# Reading a minibinder interface on a DUF2917 protein

The target is a DUF2917 domain-containing protein from Burkholderiales, possibly just one domain of it: MNSTHTLPIFQRLQGRASAGVKHQTKAMKKNELLSIARPLGYRIDCLQGGLWITQDGDSRDTLLSAGEHHIADGRTRLIVQALEAGVVRIAARAT

The starting design is a 64-residue minibinder: SVIDEIKREMDAAPSEEDGLLFVTSILMNLRFFAEQNGLSKEEALAVKTELHDLLVPGNATEIN

The two are predicted to dock like this:
């Protein structure tokens, strides 16, 4: 039986050394807008509330509820709008 | 044009906030907007890009 306190901690610390990963967590007011000019590979998590996400030239719209995420697969400008007051987490790289 | 009509209505709104909400409501309902205005899929995507160009400067927080 593996100790949960020793081995997983080392693996988490070494995993956090992944190049270029940055996390931002932001509170958003209803209707607030964010933009990402170079969004390819970003991960966007809806932690609370709801988000509407779209990219220029993309006919798809992504709606996120709390606990859902989106990974940007295009290079064009990405727009996020908060559908209600909430919290978003944005990471510059996704796996 | 459809964009010119949208700009006029945005500018005629009671406040800047109401104008921006008018534009974002079109974006959130773009499929229905395109149907009402007889827009092709390609035309609707062009409208989408132009509306984003109206919204983002000065109103969206830029990430990066």

The site lies mostly on target strands. It combines a hydrophobic patch (L33, W52, I79 and L83) with a polar rim running from T54 to D61 and including R77. The binder lays its second and third helices over this surface, while its C-terminal tail pairs, backbone to backbone, with the target strand from L33 to S35.

All structures and binding outcomes here come from computation, and only experiments could confirm them. Each variant is built on and compared with the best design so far, the incumbent.

## The tip of the tail

N64D puts a negative charge on the binder's terminal side chain, where asparagine hydrogen-bonds to target Y42. The variant comes out level with the starting design in the prediction, so the incumbent stays. The aspartate only grazes Y42, which suggests that the original hydrogen bond contributes little.

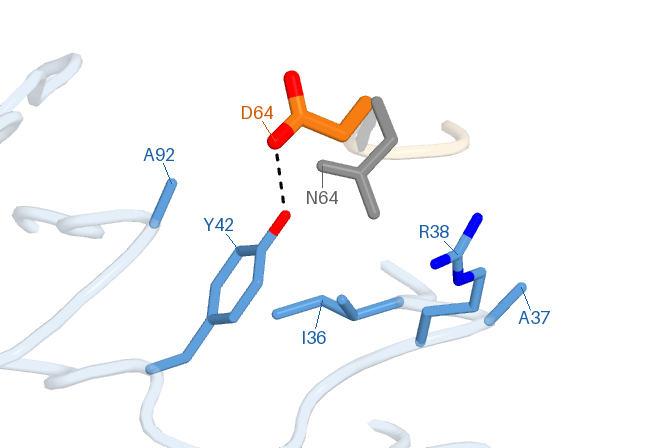
N64D near target Y42, A37 and R38, with the old side chain gray, the new one orange and the target's residues blue. These views use one predicted model apiece and draw its polar contacts as dashes; the text follows the consensus of the predictions, so the two can differ.

## Helix 3 and the target face

L55M replaces a binder leucine that only just reaches target L33. This variant comes out ahead in the prediction and becomes the incumbent. Methionine rests properly against L33, probably because its longer, flexible chain spans a gap that branched leucine cannot. Elsewhere, binder T24 gains a hydrogen bond to target Q81 and binder T49 meets target D56, while the salt bridge from binder K48 to target D61 and the hydrogen bond from binder H52 to D56 drop out.

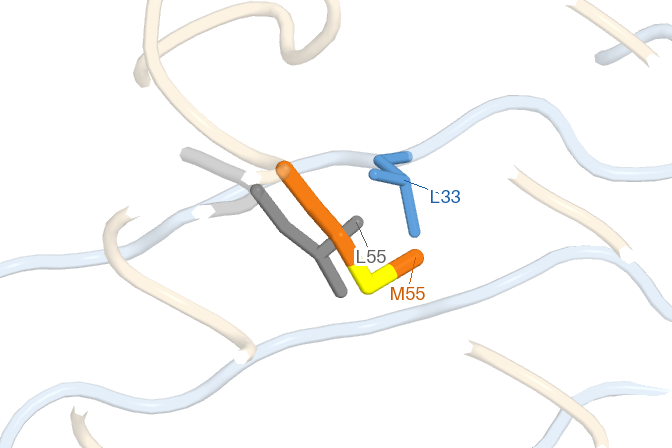
L55M beside target L33.

M55Y swaps that methionine, with its L33 contact, for an aromatic ring. In the prediction it falls far behind. Tyrosine still touches L33, so simply reaching that residue is insufficient. A rigid ring with a hydroxyl may fit the space poorly, although the contacts alone do not explain so large a drop.

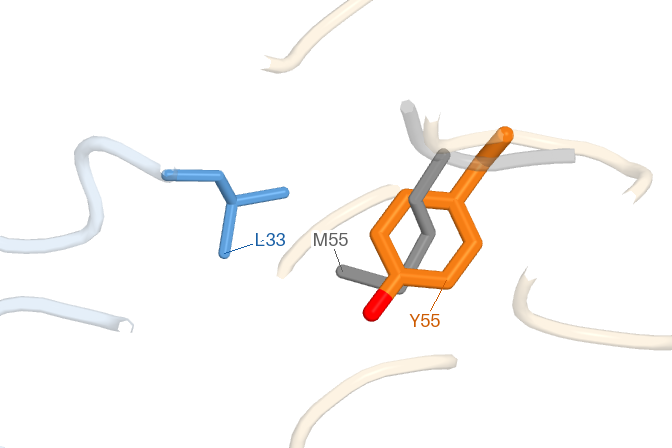
M55Y beside target L33.

M55A trims the same L33-facing side chain to a methyl group. It also lands far behind in the prediction, and the binder cannot be placed reliably on the target. Alanine presumably leaves empty the space that methionine fills.

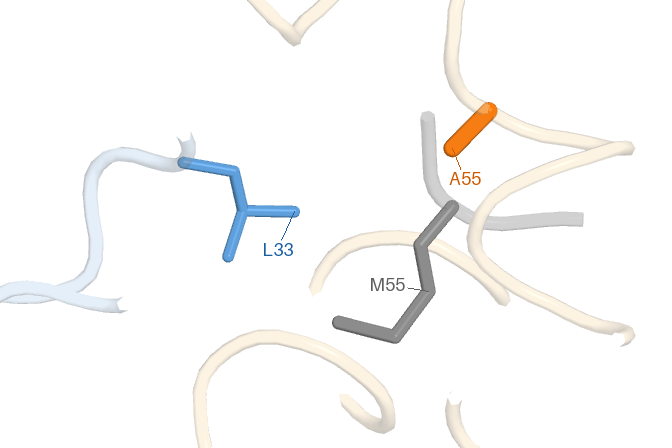
M55A near target L33.

H52M changes a binder histidine that lies against target I79. The prediction puts this variant well behind the incumbent. Methionine keeps the I79 contact, but binder T49 loses touch with target D56. Histidine may suit this boundary between hydrophobic and polar surface because it can both cover I79 and hydrogen-bond to D56, as it does in the starting design.

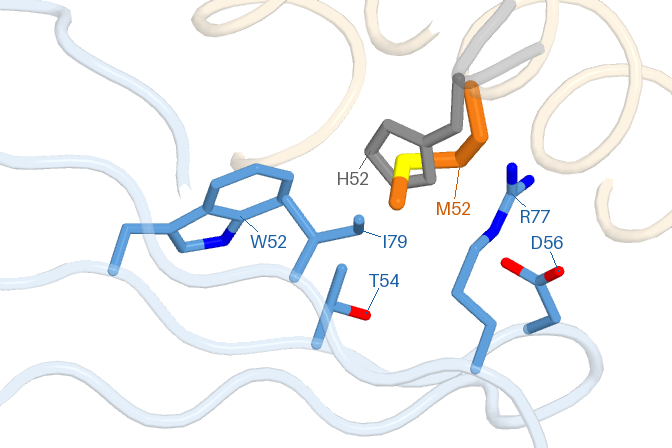
H52M among target W52, T54, D56, R77 and I79.

L45F enlarges the binder leucine that covers G57 and S59 in a target loop. The variant trails by a wide margin in the prediction. Phenylalanine keeps S59 but loses G57, and even the return of the binder K48 salt bridge does not compensate. The flat ring likely follows this loop less closely than leucine does.

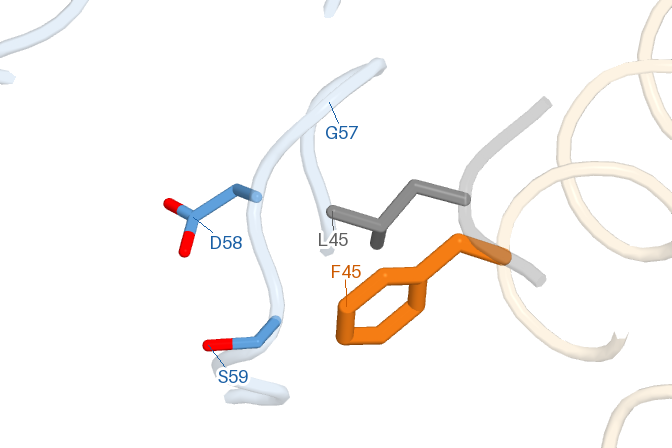
L45F beside target G57, D58 and S59.

## The tail and the polar rim

A60H introduces a ring where a binder alanine nestles against target L33 and L34. It comes out far behind in the prediction. Histidine keeps L33 and hydrogen-bonds to target S35, but loses L34. Binder N59 picks up contacts along target N31 to L33, while binder I63 leaves target K26. The tail seems to shift to accommodate the ring, and the added hydrogen bonds do not make up for it.

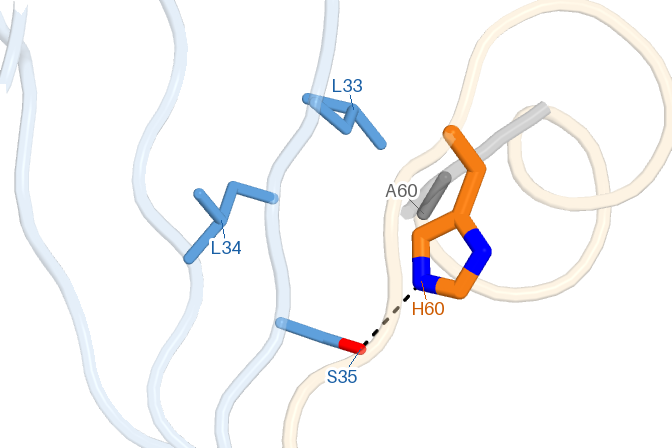
A60H beside target L33, L34 and S35.

K48H/A60P alters that alanine together with binder K48, which hydrogen-bonds to target T54 and the backbone of Q55 and D58. The pair ends up far behind in the prediction, with no dependable binding arrangement. Histidine lacks lysine's reach and proline constrains the backbone beside the strand pairing, so either could be responsible.

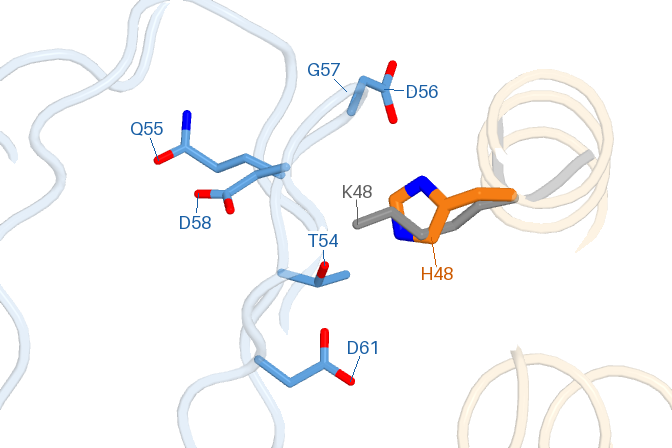
K48H near target T54, Q55, D58 and D61, with the variant laid onto the earlier design's pose.

D53S/E62R replaces binder D53, which forms a salt bridge with target R77, and binder E62, which only brushes target S35. The prediction leaves this variant far behind, and its position on the target is uncertain. Losing the salt bridge is a plausible cause, but the charge reversal at 62 cannot be separated from it.

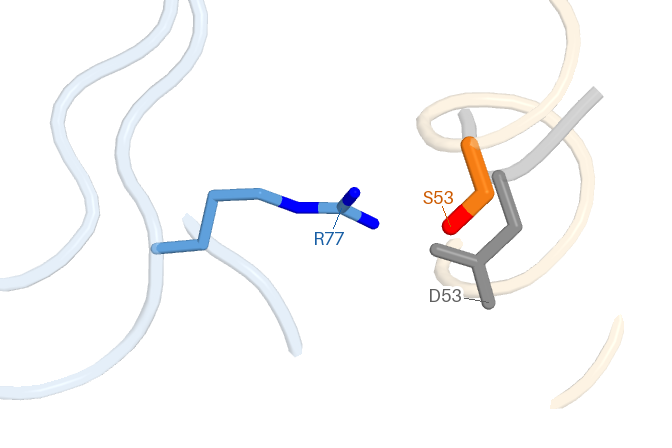
D53S near target R77, with the variant laid onto the earlier design's pose.

## Helix 2 and the target tryptophan

L27A shortens a binder leucine that leans on target W52. The variant moves ahead in the prediction and is the new incumbent, carrying L55M with it. Alanine still touches W52. Binder L20 now reaches target L33, and binder K48 regains its salt bridge with target D61, although the T24 hydrogen bond and T49 contact gained earlier disappear. A smaller side chain may let the helices settle more comfortably around the tryptophan.

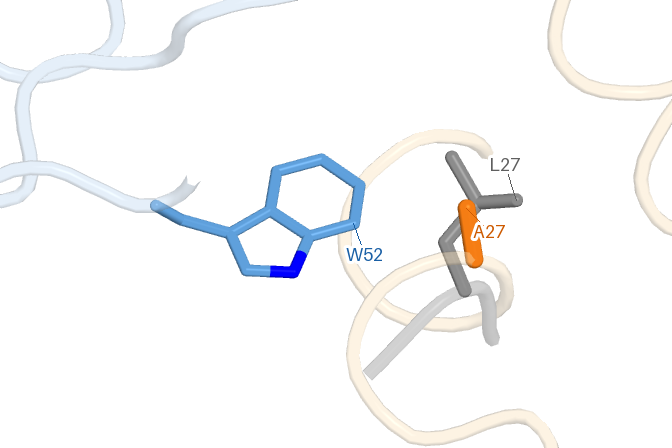
L27A beside target W52.

M28Q makes a polar residue of the binder methionine that contacts target W52 and L83. This one comes out behind in the prediction. Glutamine keeps W52 and adds a hydrogen bond to target Q81, but gives up L83. The hydrogen bond apparently does not repay the lost hydrophobic contact.

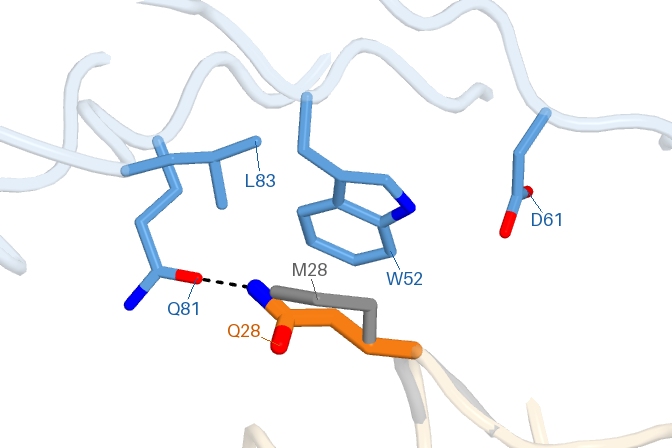
M28Q among target W52, D61, Q81 and L83.

## Around the L33 strand and along helix 3

A60L offers target L33 and L34 a larger hydrophobic partner than the binder's alanine. It drops far behind in the prediction, and no trustworthy complex emerges. Together with the histidine result, this suggests that space is limiting here, even for a side chain of compatible chemistry.

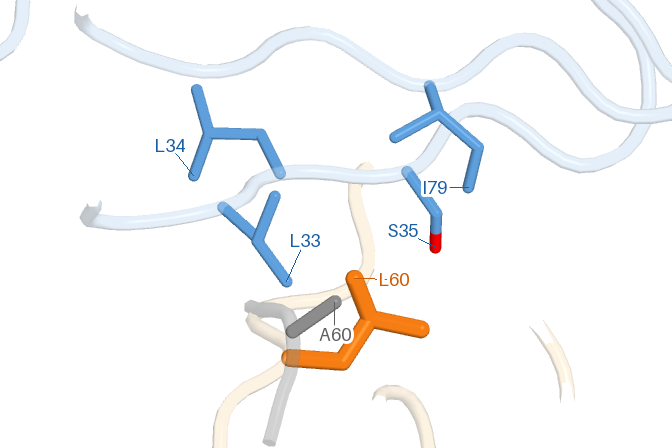
A60L near target L33, L34, S35 and I79.

K41E reverses the charge of a binder helix 3 residue with no consistent target contact. The prediction has it about even with the incumbent, which is retained. Glutamate also stays clear of the target, and the only gain is a contact between binder T24 and target Q81. Charge at this distance seems to matter little.

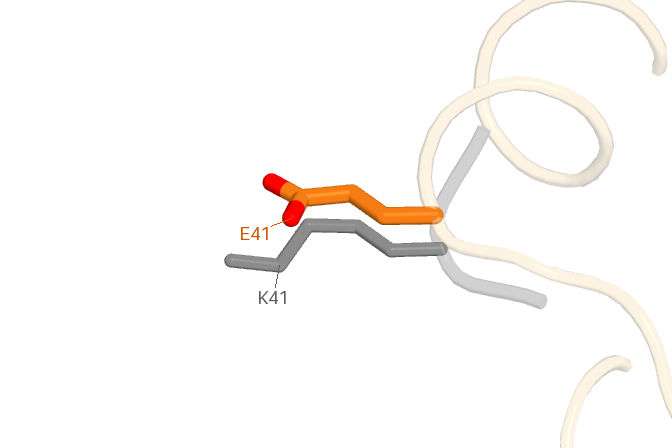
K41E, with no target residue close enough to be drawn.

M55R puts a charge on the binder side chain that, in the current incumbent, contacts target L33, W52 and I79. The result is far behind in the prediction. Arginine keeps W52 and I79 but leaves L33 and hydrogen-bonds to target T54, while binder K48 loses its own bond to T54. Several helix 2 contacts also rearrange. Arginine has length and flexibility, but its charged tip probably suits this hydrophobic patch poorly and competes with K48.

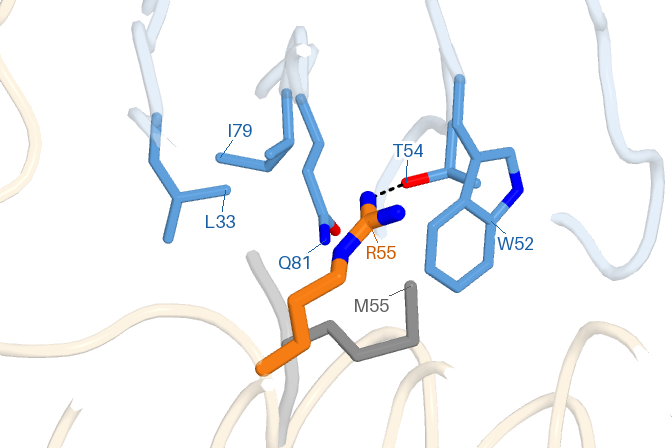
M55R among target L33, W52, T54, I79 and Q81, with the old binder laid onto the new pose.

A60N tries a modestly sized polar group in place of the binder alanine against target L33 and L34. In the prediction it sits far behind, without a convincing placement on the target. Aromatic, aliphatic and amide side chains have all fared badly here, which points to size as the shared problem.

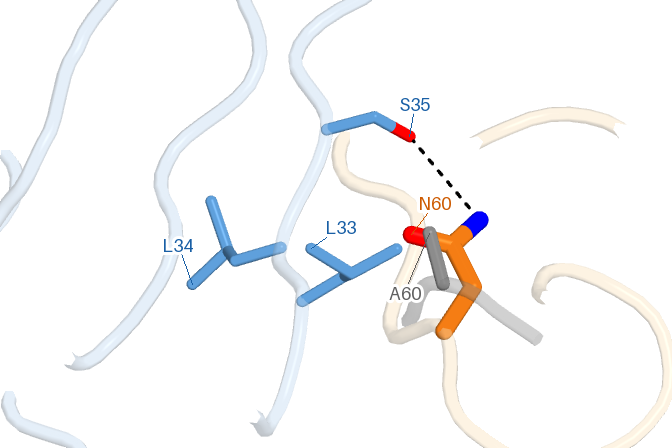
A60N near target L33, L34 and S35.

## Helix 2 near Q81 and L83

M28R/A46V replaces the binder methionine on target W52 and L83, along with a helix 3 alanine that makes no lasting target contact. The pair comes out ahead in the prediction, and both substitutions join the incumbent. Arginine keeps W52 and L83 and adds a hydrogen bond to target Q81. Its long stem may preserve the hydrophobic contact that glutamine loses, while its tip supplies the polar one. V46 remains away from the target, but it could act through the binder's fold, so neither substitution can take sole credit.

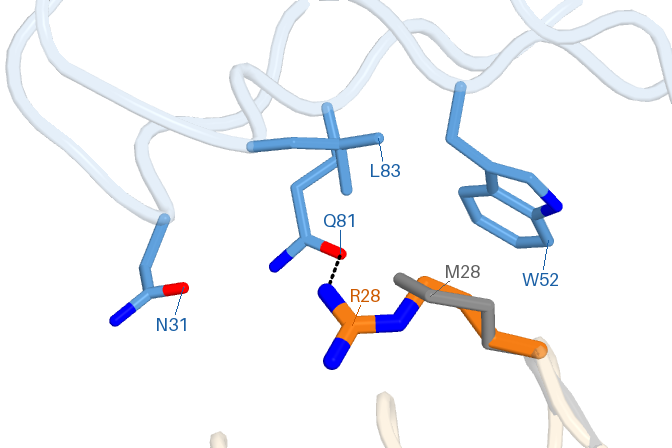
M28R among target N31, W52, Q81 and L83.

T24R/R28S changes binder T24, which touches target L33 and Q81, and binder R28, which engages W52, L83 and Q81. The prediction places the variant far behind and gives no reliable docking. Arginine may crowd position 24, serine may be too short at 28, or both.

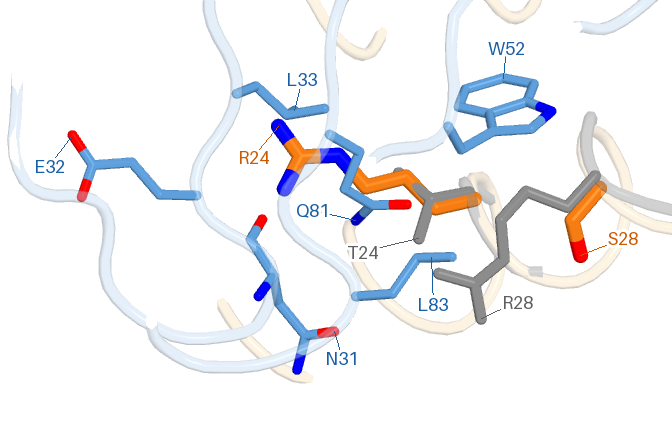
T24R/R28S near target L33, W52, Q81 and L83, with the variant laid onto the earlier design's pose.

T24Q/N64D replaces that same threonine on L33 and Q81, plus the binder's terminal asparagine, now only lightly touching target Q24 and Y42. The variant comes out behind in the prediction. Binder Q24 hydrogen-bonds to Q81 but loses L33, and D64 makes a backbone hydrogen bond with Y42. Three other hydrophobic contacts vanish: binder L20 with L33, R28 with L83, and M55 with I79. Because N64D alone made little difference earlier, T24Q is the likelier cause, though that comparison used a different incumbent.

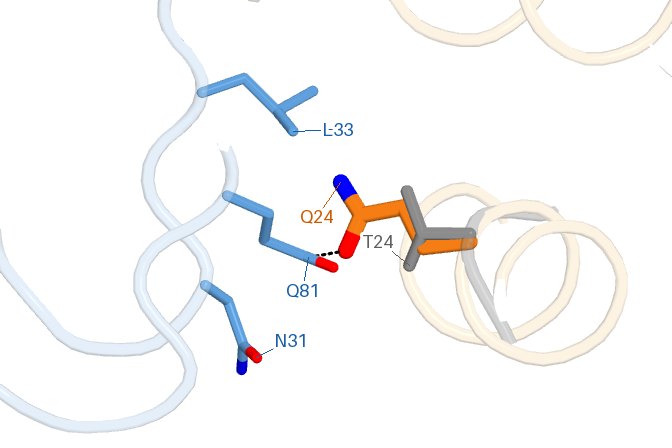
T24Q near target N31, L33 and Q81.

## What this target wants from a binder

The best design carries L27A/M28R/A46V/L55M and comes out far ahead of the start in the prediction, with a confidently modelled interface: SVIDEIKREMDAAPSEEDGLLFVTSIARNLRFFAEQNGLSKEEALVVKTELHDLMVPGNATEIN

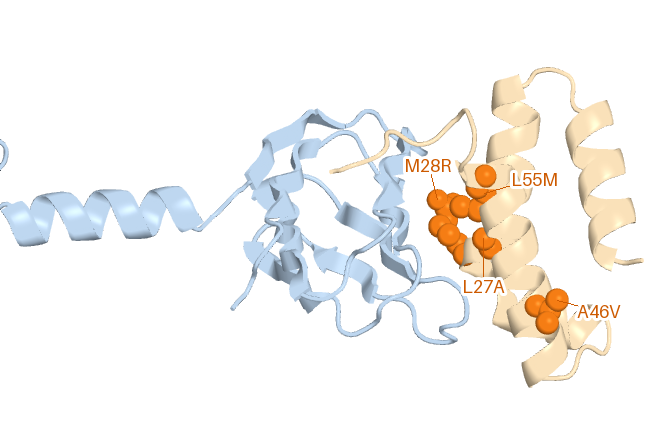
The whole final complex, with the target pale blue, the binder pale orange and the side chains that differ from the start as orange spheres.

The predictions favor a close fit over target L33, W52 and I79. Binder position 55 does best with flexible, uncharged methionine, and position 27 does better with alanine than leucine. Position 28 appears to need a long side chain that covers W52 and L83, with arginine also reaching Q81. Compact T24, supported by L20, helps cover L33.

At the rim, the predictions favor keeping binder L45 against target G57 and S59, and H52 between I79 and D56. Binder K48 and D53 supply salt bridges to target D61 and R77, though each was changed only as part of a pair. In the tail, binder T61 and I63 pair with the target strand, I63 also covers L34, I36 and I90, and position 60 is best left as alanine. Positions 41 and 64 tolerate the acidic residues tried.

The changes to avoid, by these predictions, are added bulk at 60, an aromatic ring at 45 or 55, a very short or charged side chain at 55, methionine at 52, and new hydrogen bonds that come at the cost of hydrophobic contact.